# Side chain by side chain: a nanobody against an ASCH domain protein

The surface covered by this nanobody lay on an ASCH domain-containing protein from Alteromonadales. It combined a strand with accessible backbone groups, a helix bearing both nonpolar and acidic side chains, and neighbouring loops. Nothing here was measured: all structures and binding effects were computational predictions.

Target sequence: MQPLNNQTEIALLISDFNKETDQAISSLPAWYFCDNEIDANDCAQLVLQKVKTATTSSLYWFEHNNEALPQVGDLNIFTNWQGKPLGIIETTDVTITPYNEITAAYAALEGEGDKSLAYWNKVHWAYYQRELADTPFQCNKTMPLVCERFKLIFTAAHPLQTRATNEK

Starting nanobody: QLQLVESGGGLVQPGGSLRLSCEASGFESPPPFMGWYRQAPGKQRELVAFISIGGTPIYADSVKGRFTISRDNAKNTVYLQMNSLRPEDTAIYYCAAYYNESMSLYDYWGKGTPVTVSS

Folding the sequences together gives this model.
């Protein structure tokens, strides 16, 4: 989901990634976490800090949006709420798990709030209720969740040293 | 070959019943989720019911109380008992399974079985 016209910045990120990794990727999906500005920006910062290494969508989200399920090795650009690309994550594990079988260990990988399962349940129950509100599907404790783990492999930040004019 | 094969569809009058079956073959272990989607002509495919490997069911609001999903893990088969059928239940019903392999998640789909409810 790309809310704004940040295509130039996305292309520059991919170009920088290609240079660093000796690859020739032409395009990557770009999206932000969550469904509001505060949470999307907070989640993005947690990813940059390598505190957040998982994200969990309902199976219905993929069905509703006609999106393919994530696969190990997928590369995605994550953005802030405004669509500014911040880095590239690589999917490392994908499982499907009933909502009520999410463990405290998995919830901690999402890095949100105090990293507790209780916080995870509160935030995610509310999120899935909003996601399903206009659908024939009602939020329930056994609904299938697509549990995706990932690692940060590249950032959009330009270290001051890489832009330093005094290196000549 | 991993396959899902549906059976049990057909023509039924309103208020009638049908039982759909879906046999999964070629899977090394039972899929974590199996279930049913449906698609009426000109409409988006929608989830009808899912059931976890532990046997806990999930239903769309439109079918709660009328449809019952169950599975037999030994036969790798999922069933949908459809009671009190209505004309709006008319659709092609697809079996689906979600299966983890090599740390990746894959979806598998049957060819579909048509259900027609007509007065």
């Amino acid at each position: 989901m790309q809310p704004l016209n940040n295509q130039t910045e996305i292309a520059l990120l991919i170009s920088d990634f290609n240079k660093e990794t000796d690859q020739a990727i032409s395009s990557l999906p770009a999206w932000y976490f969550c469904d509001n500005e505060i949470d999307a920006n907070d989640c993005a910062q947690l990813v940059l800090q390598k505190v957040k290494t998982a994200t969990t969508s309902s199976l219905y989200w993929f069905e509703h949006n006609n999106e393919a399920l994530p696969q190990v090795g997928d590369l995605n650009i994550f953005t802030n709420w405004q669509g500014k690309p911040l880095g590239i994550i690589e999917t490392t594990d994908v499982t499907i798990t009933p909502y009520n079988e999410i463990t405290a260990a998995y919830a901690a990988l999402e890095g949100e709030g105090d990293k507790s399962l209780a916080y995870w349940n509160k935030v995610h129950w509310a999120y899935y209720q909003r996601e399903l509100a206009d659908t024939p599907f009602q939020c329930n404790k056994t609904m299938p969740l697509v549990c995706e783990r990932f690692k940060l492999i590249f950032t959009a930040a330009h270290p001051l040293q890489t832009r330093a004019t005094n290196e000549k | 070959q991993l396959q899902l094969v549906e059976s049990g569809g057909g023509l039924v009058q309103p208020g009638g019943s049908l039982r759909l079956s879906c046999e999964a073959s070629g899977f090394e272990s039972p899929p974590p989720f199996m279930g049913w989607y449906r698609q009426a002509p000109g409409k988006q495919r929608e989830l009808v019911a899912f059931i976890s490997i532990g046997g806990t069911p999930i239903y769309a609001d439109s079918v709660k109380g009328r449809f019952t999903i169950s599975r037999d893990n030994a036969k790798n088969t999922v069933y949908l008992q459809m009671n009190s059928l209505r004309p709006e239940d008319t659709a092609i019903y697809y079996c689906a399974a979600y299966y983890n392999e090599s740390m990746s998640l894959y979806d598998y789909w049957g060819k579909g079985t048509p259900v027609t409810v007509s007065s």

Residues were numbered sequentially along each chain, not by an antibody scheme. On the target, the strand ran from Thr92 to Pro98, with Pro144 nearby. The helix supplied Leu59, Tyr60 and Glu63, and the loops supplied Leu69 and the stretch from Thr135 to Met143.

The nanobody met this surface with its framework and its three binding loops, CDR1, CDR2 and CDR3. Each mutant was made from, and compared with, the best design so far, called the working design.

## 1. I58N

Ile58 in the binder's CDR2 rested against target Phe137, Thr142, Met143 and Pro144. I58N was predicted to leave the binder about as potent as the starting design, which stayed in place. Asn58 formed a hydrogen bond to target Asn140, and this polar contact may have offset the lost packing.

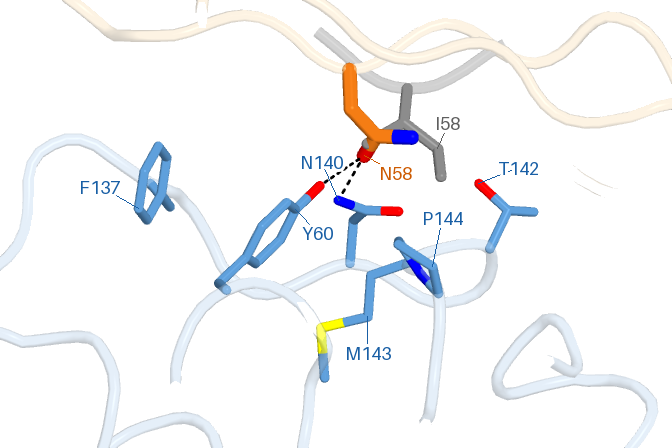
I58N, with the old side chain in gray, the new one in orange and target residues, including Phe137, Asn140 and Pro144, in blue. The close-ups each come from a single predicted structure, whose polar contacts are dashed; the text goes by what most predictions agree on, which may be fewer bonds.

## 2. F33W

Phe33 in the binder's CDR1 lay across target Ile96, Thr97, Pro98 and Pro144. The F33W change badly hurt predicted binding and was dropped. The mutant could not be placed reliably on the target, perhaps because the larger indole ring did not fit this patch.

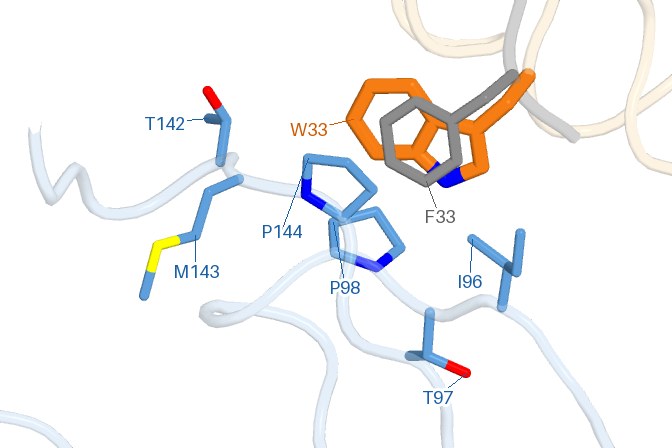
F33W beside target Ile96, Thr97, Pro98 and Pro144.

## 3. N100L

Asn100 in the binder's CDR3 touched target Thr95 and hydrogen-bonded to the backbone of target Val94. Modelled engagement by the N100L mutant waned sharply, so asparagine stayed. No dependable binding geometry emerged. Leucine is similar in size but lacks the amide, suggesting that the hydrogen bond mattered.

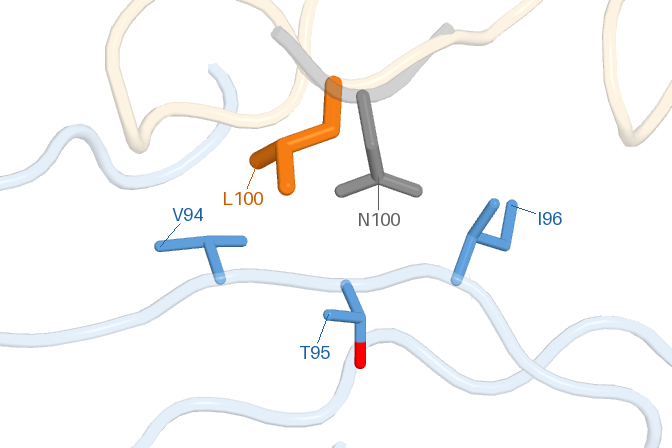
N100L laid onto the earlier pose, with target Val94, Thr95 and Ile96.

## 4. P32E

Pro32 in the binder's CDR1 leaned on target Ile96. P32E was predicted to render the binder far more potent, and this mutant became the working design.

Glu32 only grazed target Ile96, so its own contacts did not explain the gain. Proline restricts the backbone, and removing it may have let the loop settle more favorably.

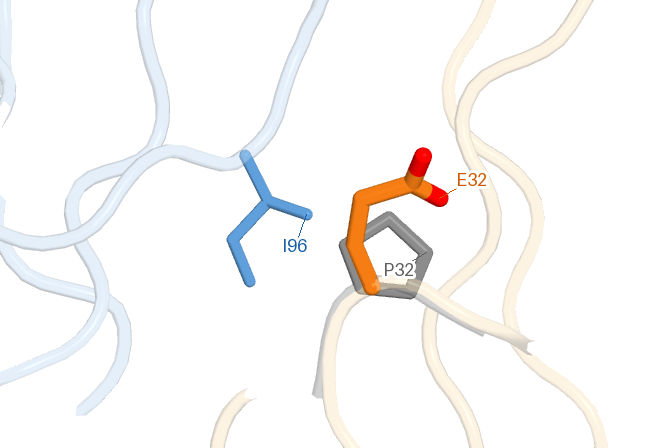
P32E next to target Ile96.

## 5. F33V

Binder Phe33 still covered target Ile96, Thr97, Pro98 and Pro144. The F33V change greatly weakened computed binding and was discarded. Its position on the target was uncertain, but a short, branched valine probably could not span the patch. Together with F33W, this suggested a need for a ring of about phenylalanine's size.

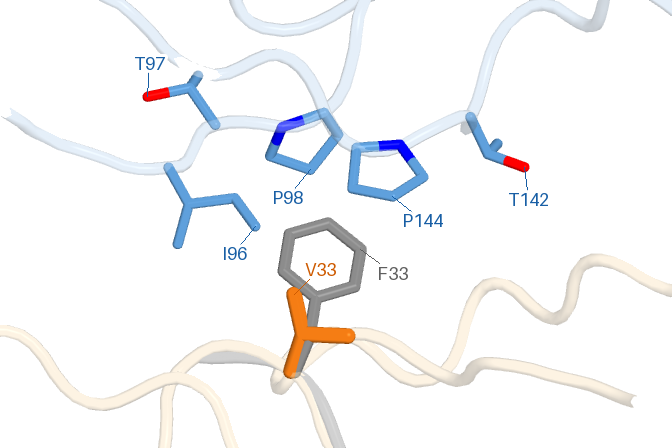
F33V superimposed on the earlier pose, near target Ile96, Thr97, Pro98 and Pro144.

## 6. I53S

Ile53 in the binder's CDR2 had no lasting contact with the target. Predicted engagement by the I53S mutant waned, and isoleucine was retained. Serine made no consistent contact either, so the interface offered no explanation. An effect on the loop's shape was one possibility.

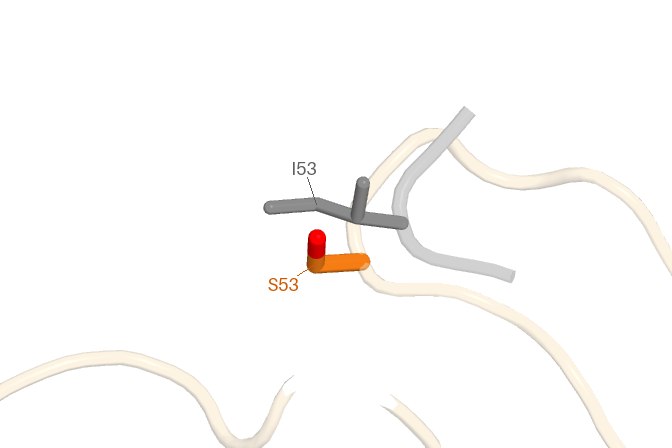
I53S, with no target residue close enough to be drawn.

## 7. N100T and M103G

In the working design, binder Asn100 touched target Thr95 and now hydrogen-bonded to the backbone of target Ile96. Binder Met103 lay against target Asp93 and shared a backbone hydrogen bond with target Val94. Together, N100T and M103G were predicted to make the binder far less potent, and neither was kept.

The complex could not be modelled with confidence. Both mutations may have loosened CDR3's hold on the strand, but this mutant could not apportion the loss.

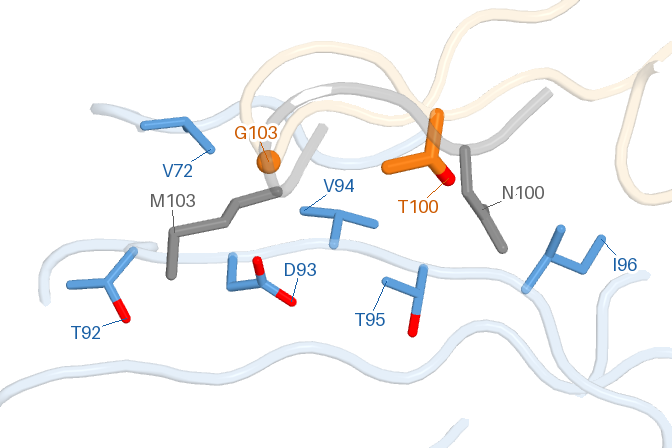
N100T and M103G along target Asp93, Val94, Thr95 and Ile96.

## 8. Y98H

Tyr98 in the binder's CDR3 nestled among target Leu59, Leu69 and Ile96. The Y98H change severely hurt predicted binding and was rejected. No trustworthy pose was obtained. The smaller, more polar histidine was probably a poor partner for this hydrophobic cluster.

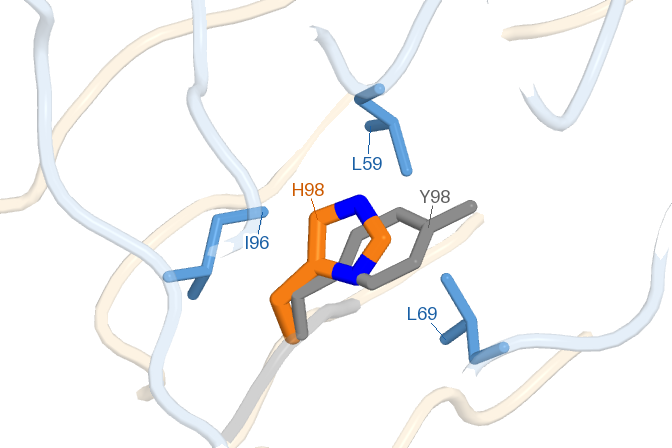
Y98H overlaid on the earlier pose, with target Leu59, Leu69 and Ile96.

## 9. M103G

Binder Met103, which contacted target Asp93 and paired with the backbone of target Val94, was here mutated alone. Computed engagement by the M103G mutant fell steeply, and methionine stayed.

The nanobody shifted, leaving Gly103 without a stable contact. Elsewhere, binder Phe33 lost target Thr97, and binder Ile58 lost target Phe137 and Asn140. Glycine removes side-chain packing and adds flexibility, and either effect could have unsettled the wider interface.

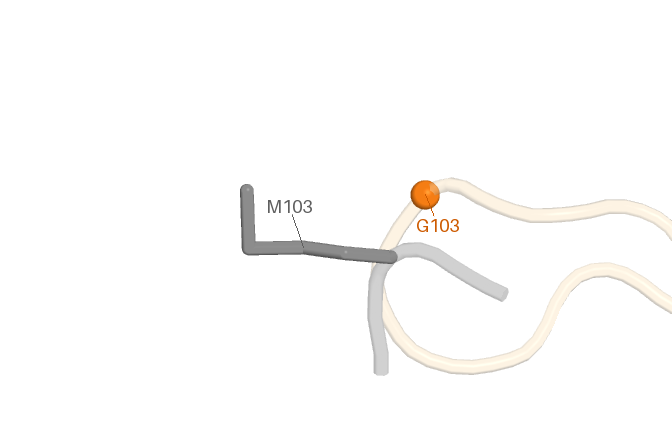
M103G, with the old binder laid onto the new pose and no target residue near enough to be drawn.

## 10. T56G and N100T

Thr56 in the binder's CDR2 sat against target Thr142, while binder Asn100 met target Thr95 and the Ile96 backbone. T56G with N100T was expected to leave the binder far less potent than the working design, and the pair was set aside.

No reliable complex resulted. Threonine may have lacked asparagine's reach, or glycine may have loosened CDR2, but neither mutation was tested alone.

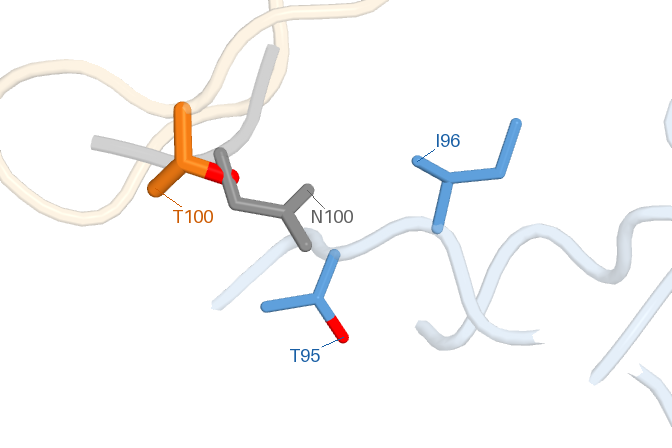
N100T laid onto the earlier pose, beside target Thr95 and Ile96.

## 11. F50I

Phe50 in the binder's CDR2 bridged target Leu59 and Pro144. The F50I change greatly hurt modelled binding and was not retained. The mutant's placement was unresolved. Isoleucine is also hydrophobic, so the length and flat face of phenylalanine were probably what suited this site.

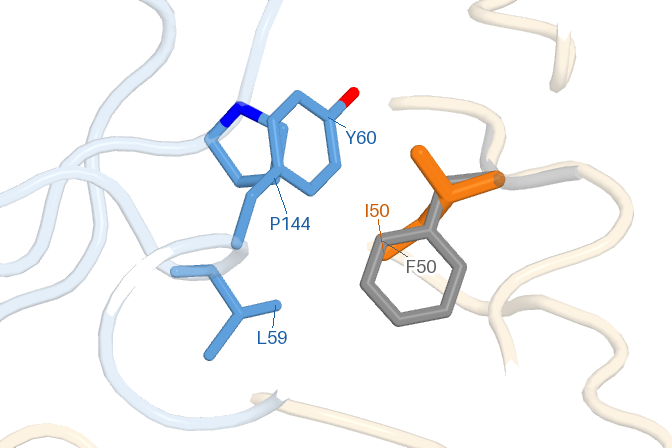
F50I superimposed on the earlier pose, with target Leu59, Tyr60 and Pro144.

## 12. P57N

Pro57 in the binder's CDR2 only brushed target Thr142. Predicted engagement by the P57N mutant dropped sharply, so proline remained. There was no convincing pose, and so faint a contact could hardly explain the loss. Proline's rigidity may have supported the loop here, in contrast to binder position 32.

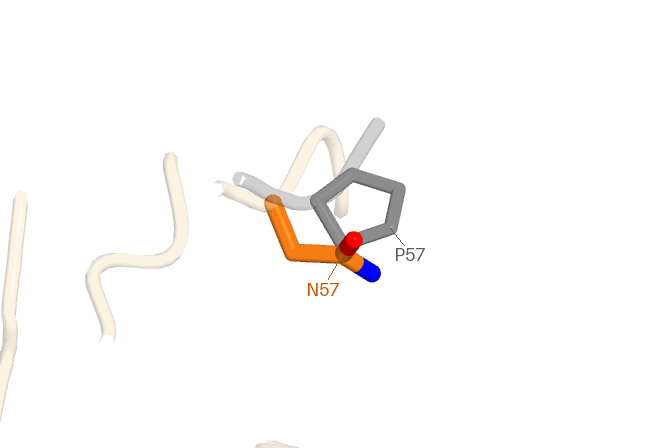
P57N, with no target residue within drawing distance.

## 13. I58L and N100T

Binder Ile58 now contacted target Phe137, Asn140, Met143 and Pro144, and binder Asn100 still met target Thr95 and Ile96. I58L with N100T was predicted to render the binder far less potent, and the working design stood.

The binding geometry was again uncertain. Every mutant containing N100T had fared far worse, which cast suspicion on it, although each also carried a second mutation.

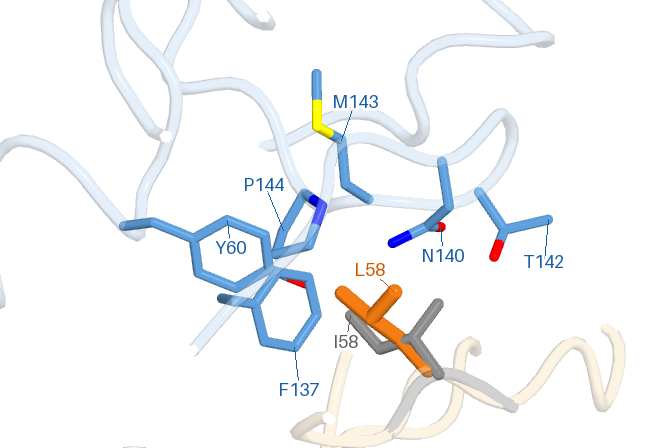
I58L overlaid on the earlier pose, among target Phe137, Asn140, Met143 and Pro144.

## 14. I58N and D107R

Binder Ile58 lay against target Phe137, Asn140, Met143 and Pro144, while Asp107 in the binder's CDR3 touched target Leu69. The combined I58N and D107R change helped predicted binding, and both mutations joined P32E in the working design.

Binder Asn58 hydrogen-bonded to target Asn140. Binder Arg107 kept the contact with target Leu69 and formed a salt bridge with target Glu63. Replacing a negative charge with a positive one near that glutamate was a plausible source of the gain. I58N alone had been about neutral, but in an earlier background, so the credit remained with the pair.

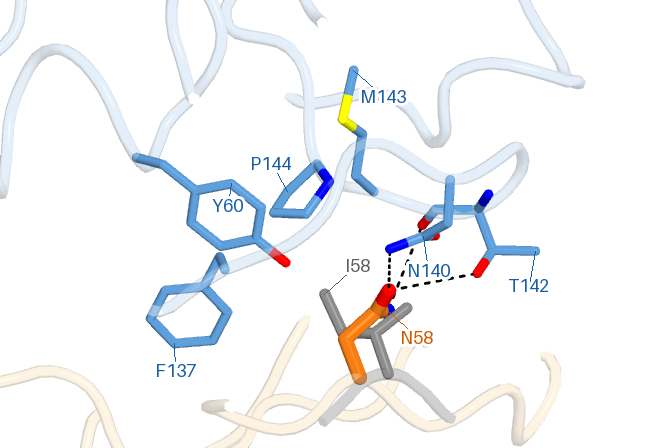
I58N with target Tyr60, Phe137, Asn140 and Met143.

## 15. Y59F

Tyr59 in the binder's CDR2 made only glancing contact with target Pro136 and Phe137. Modelled engagement by the Y59F mutant persisted essentially unchanged, and the working design kept tyrosine. The new ring still skimmed target Phe137, suggesting that the hydroxyl had contributed little.

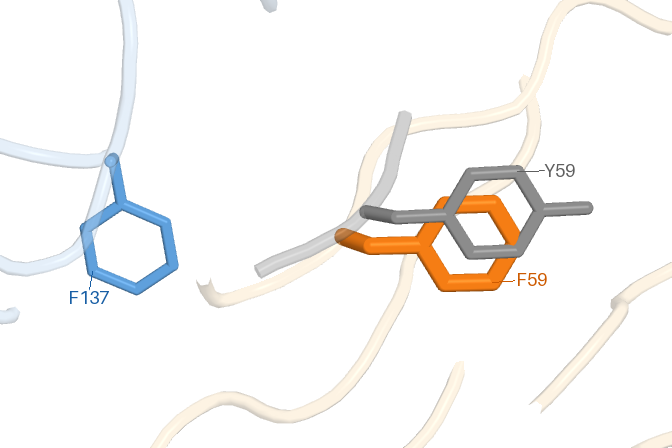
Y59F near target Phe137.

## 16. R107W

Binder Arg107 paired with target Glu63 and rested on target Leu69. R107W was predicted to make the binder far less potent, so arginine stayed. The mutant could not be positioned with confidence. Tryptophan cannot form a salt bridge, and its rigid bulk may also have fitted poorly where a flexible chain had lain.

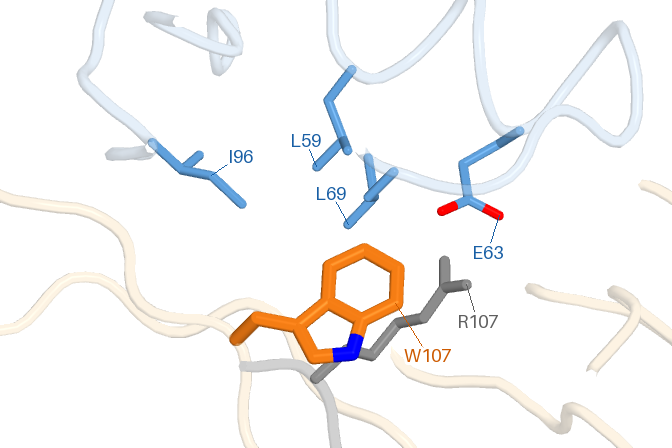
R107W with target Leu59, Glu63, Leu69 and Ile96.

## 17. N58I and M103G

Binder Asn58 hydrogen-bonded to target Asn140, and binder Met103 met target Asp93 and the Val94 backbone. The combined N58I and M103G change hurt computed binding and was not carried forward.

Binder Ile58 traded the hydrogen bond for packing against target Tyr60, Met143 and Pro144. Binder Gly103 lost target Asp93 but this time kept the backbone bond to Val94. Glycine therefore did not always break that pairing, although its result alone suggested that it contributed to this loss too.

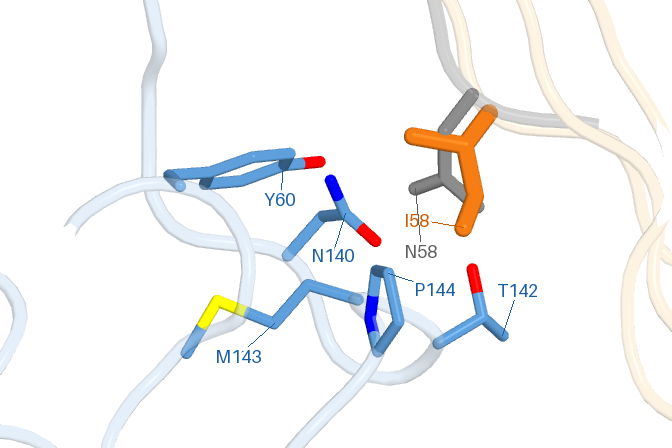
N58I beside target Tyr60, Asn140, Met143 and Pro144.

## 18. T56D

Binder Thr56 rested against target Thr142. Predicted engagement by the T56D mutant intensified, and it became the working design. Asp56 touched the same target residue, so the contacts did not account for the gain. Longer-range electrostatics or altered loop geometry may have played a part.

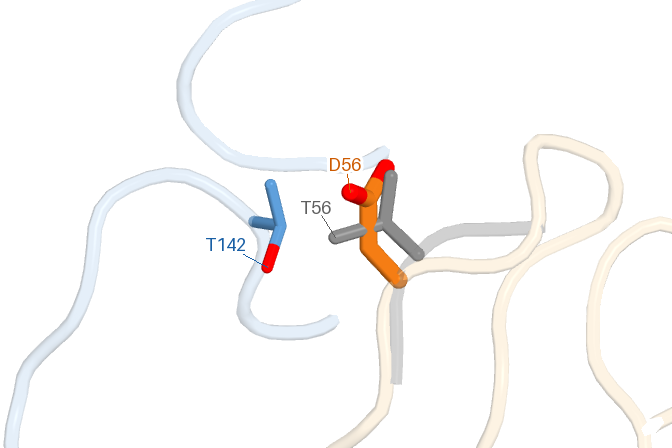
T56D next to target Thr142.

## What this target wanted from a binder

The best design overall carried P32E, T56D, I58N and D107R. It was predicted to bind far better than the start, and its interface was modelled with confidence.

Final nanobody: QLQLVESGGGLVQPGGSLRLSCEASGFESPPEFMGWYRQAPGKQRELVAFISIGGDPNYADSVKGRFTISRDNAKNTVYLQMNSLRPEDTAIYYCAAYYNESMSLYRYWGKGTPVTVSS

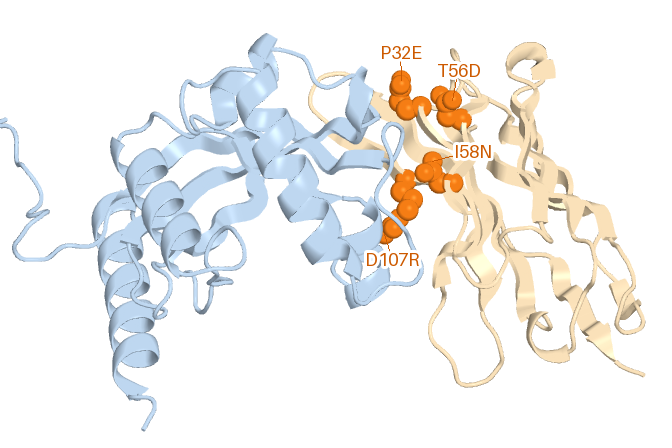
The whole final complex, with the target in pale blue, the binder in pale orange and the side chains that differ from the start as orange spheres.

The predictions favored an aromatic core in the binder: Phe33 over target Ile96 to Pro98 and Pro144, Phe50 between target Leu59 and Pro144, and Tyr98 among target Leu59, Leu69 and Ile96. Along the target strand, they favored an amide at binder position 100 and methionine at 103. Binder Met103 and Leu105 both made backbone hydrogen bonds with target Val94, although Leu105, like the framework contacts, was never varied.

Around that core, the predictions favored a long, positive side chain at binder position 107, facing target Glu63. Binder position 58 accepted either isoleucine for packing or asparagine, which in the final design hydrogen-bonded to target Tyr60 and Asn140. Binder Glu32, Ile53, Asp56 and Pro57 were preferred for reasons their contacts did not reveal.

On these predictions, the binder mutations to avoid were resizing Phe33, shrinking Phe50 or Tyr98, removing the amide at 100, placing glycine at 103 or tryptophan at 107, and replacing Ile53 or Pro57 with small polar residues.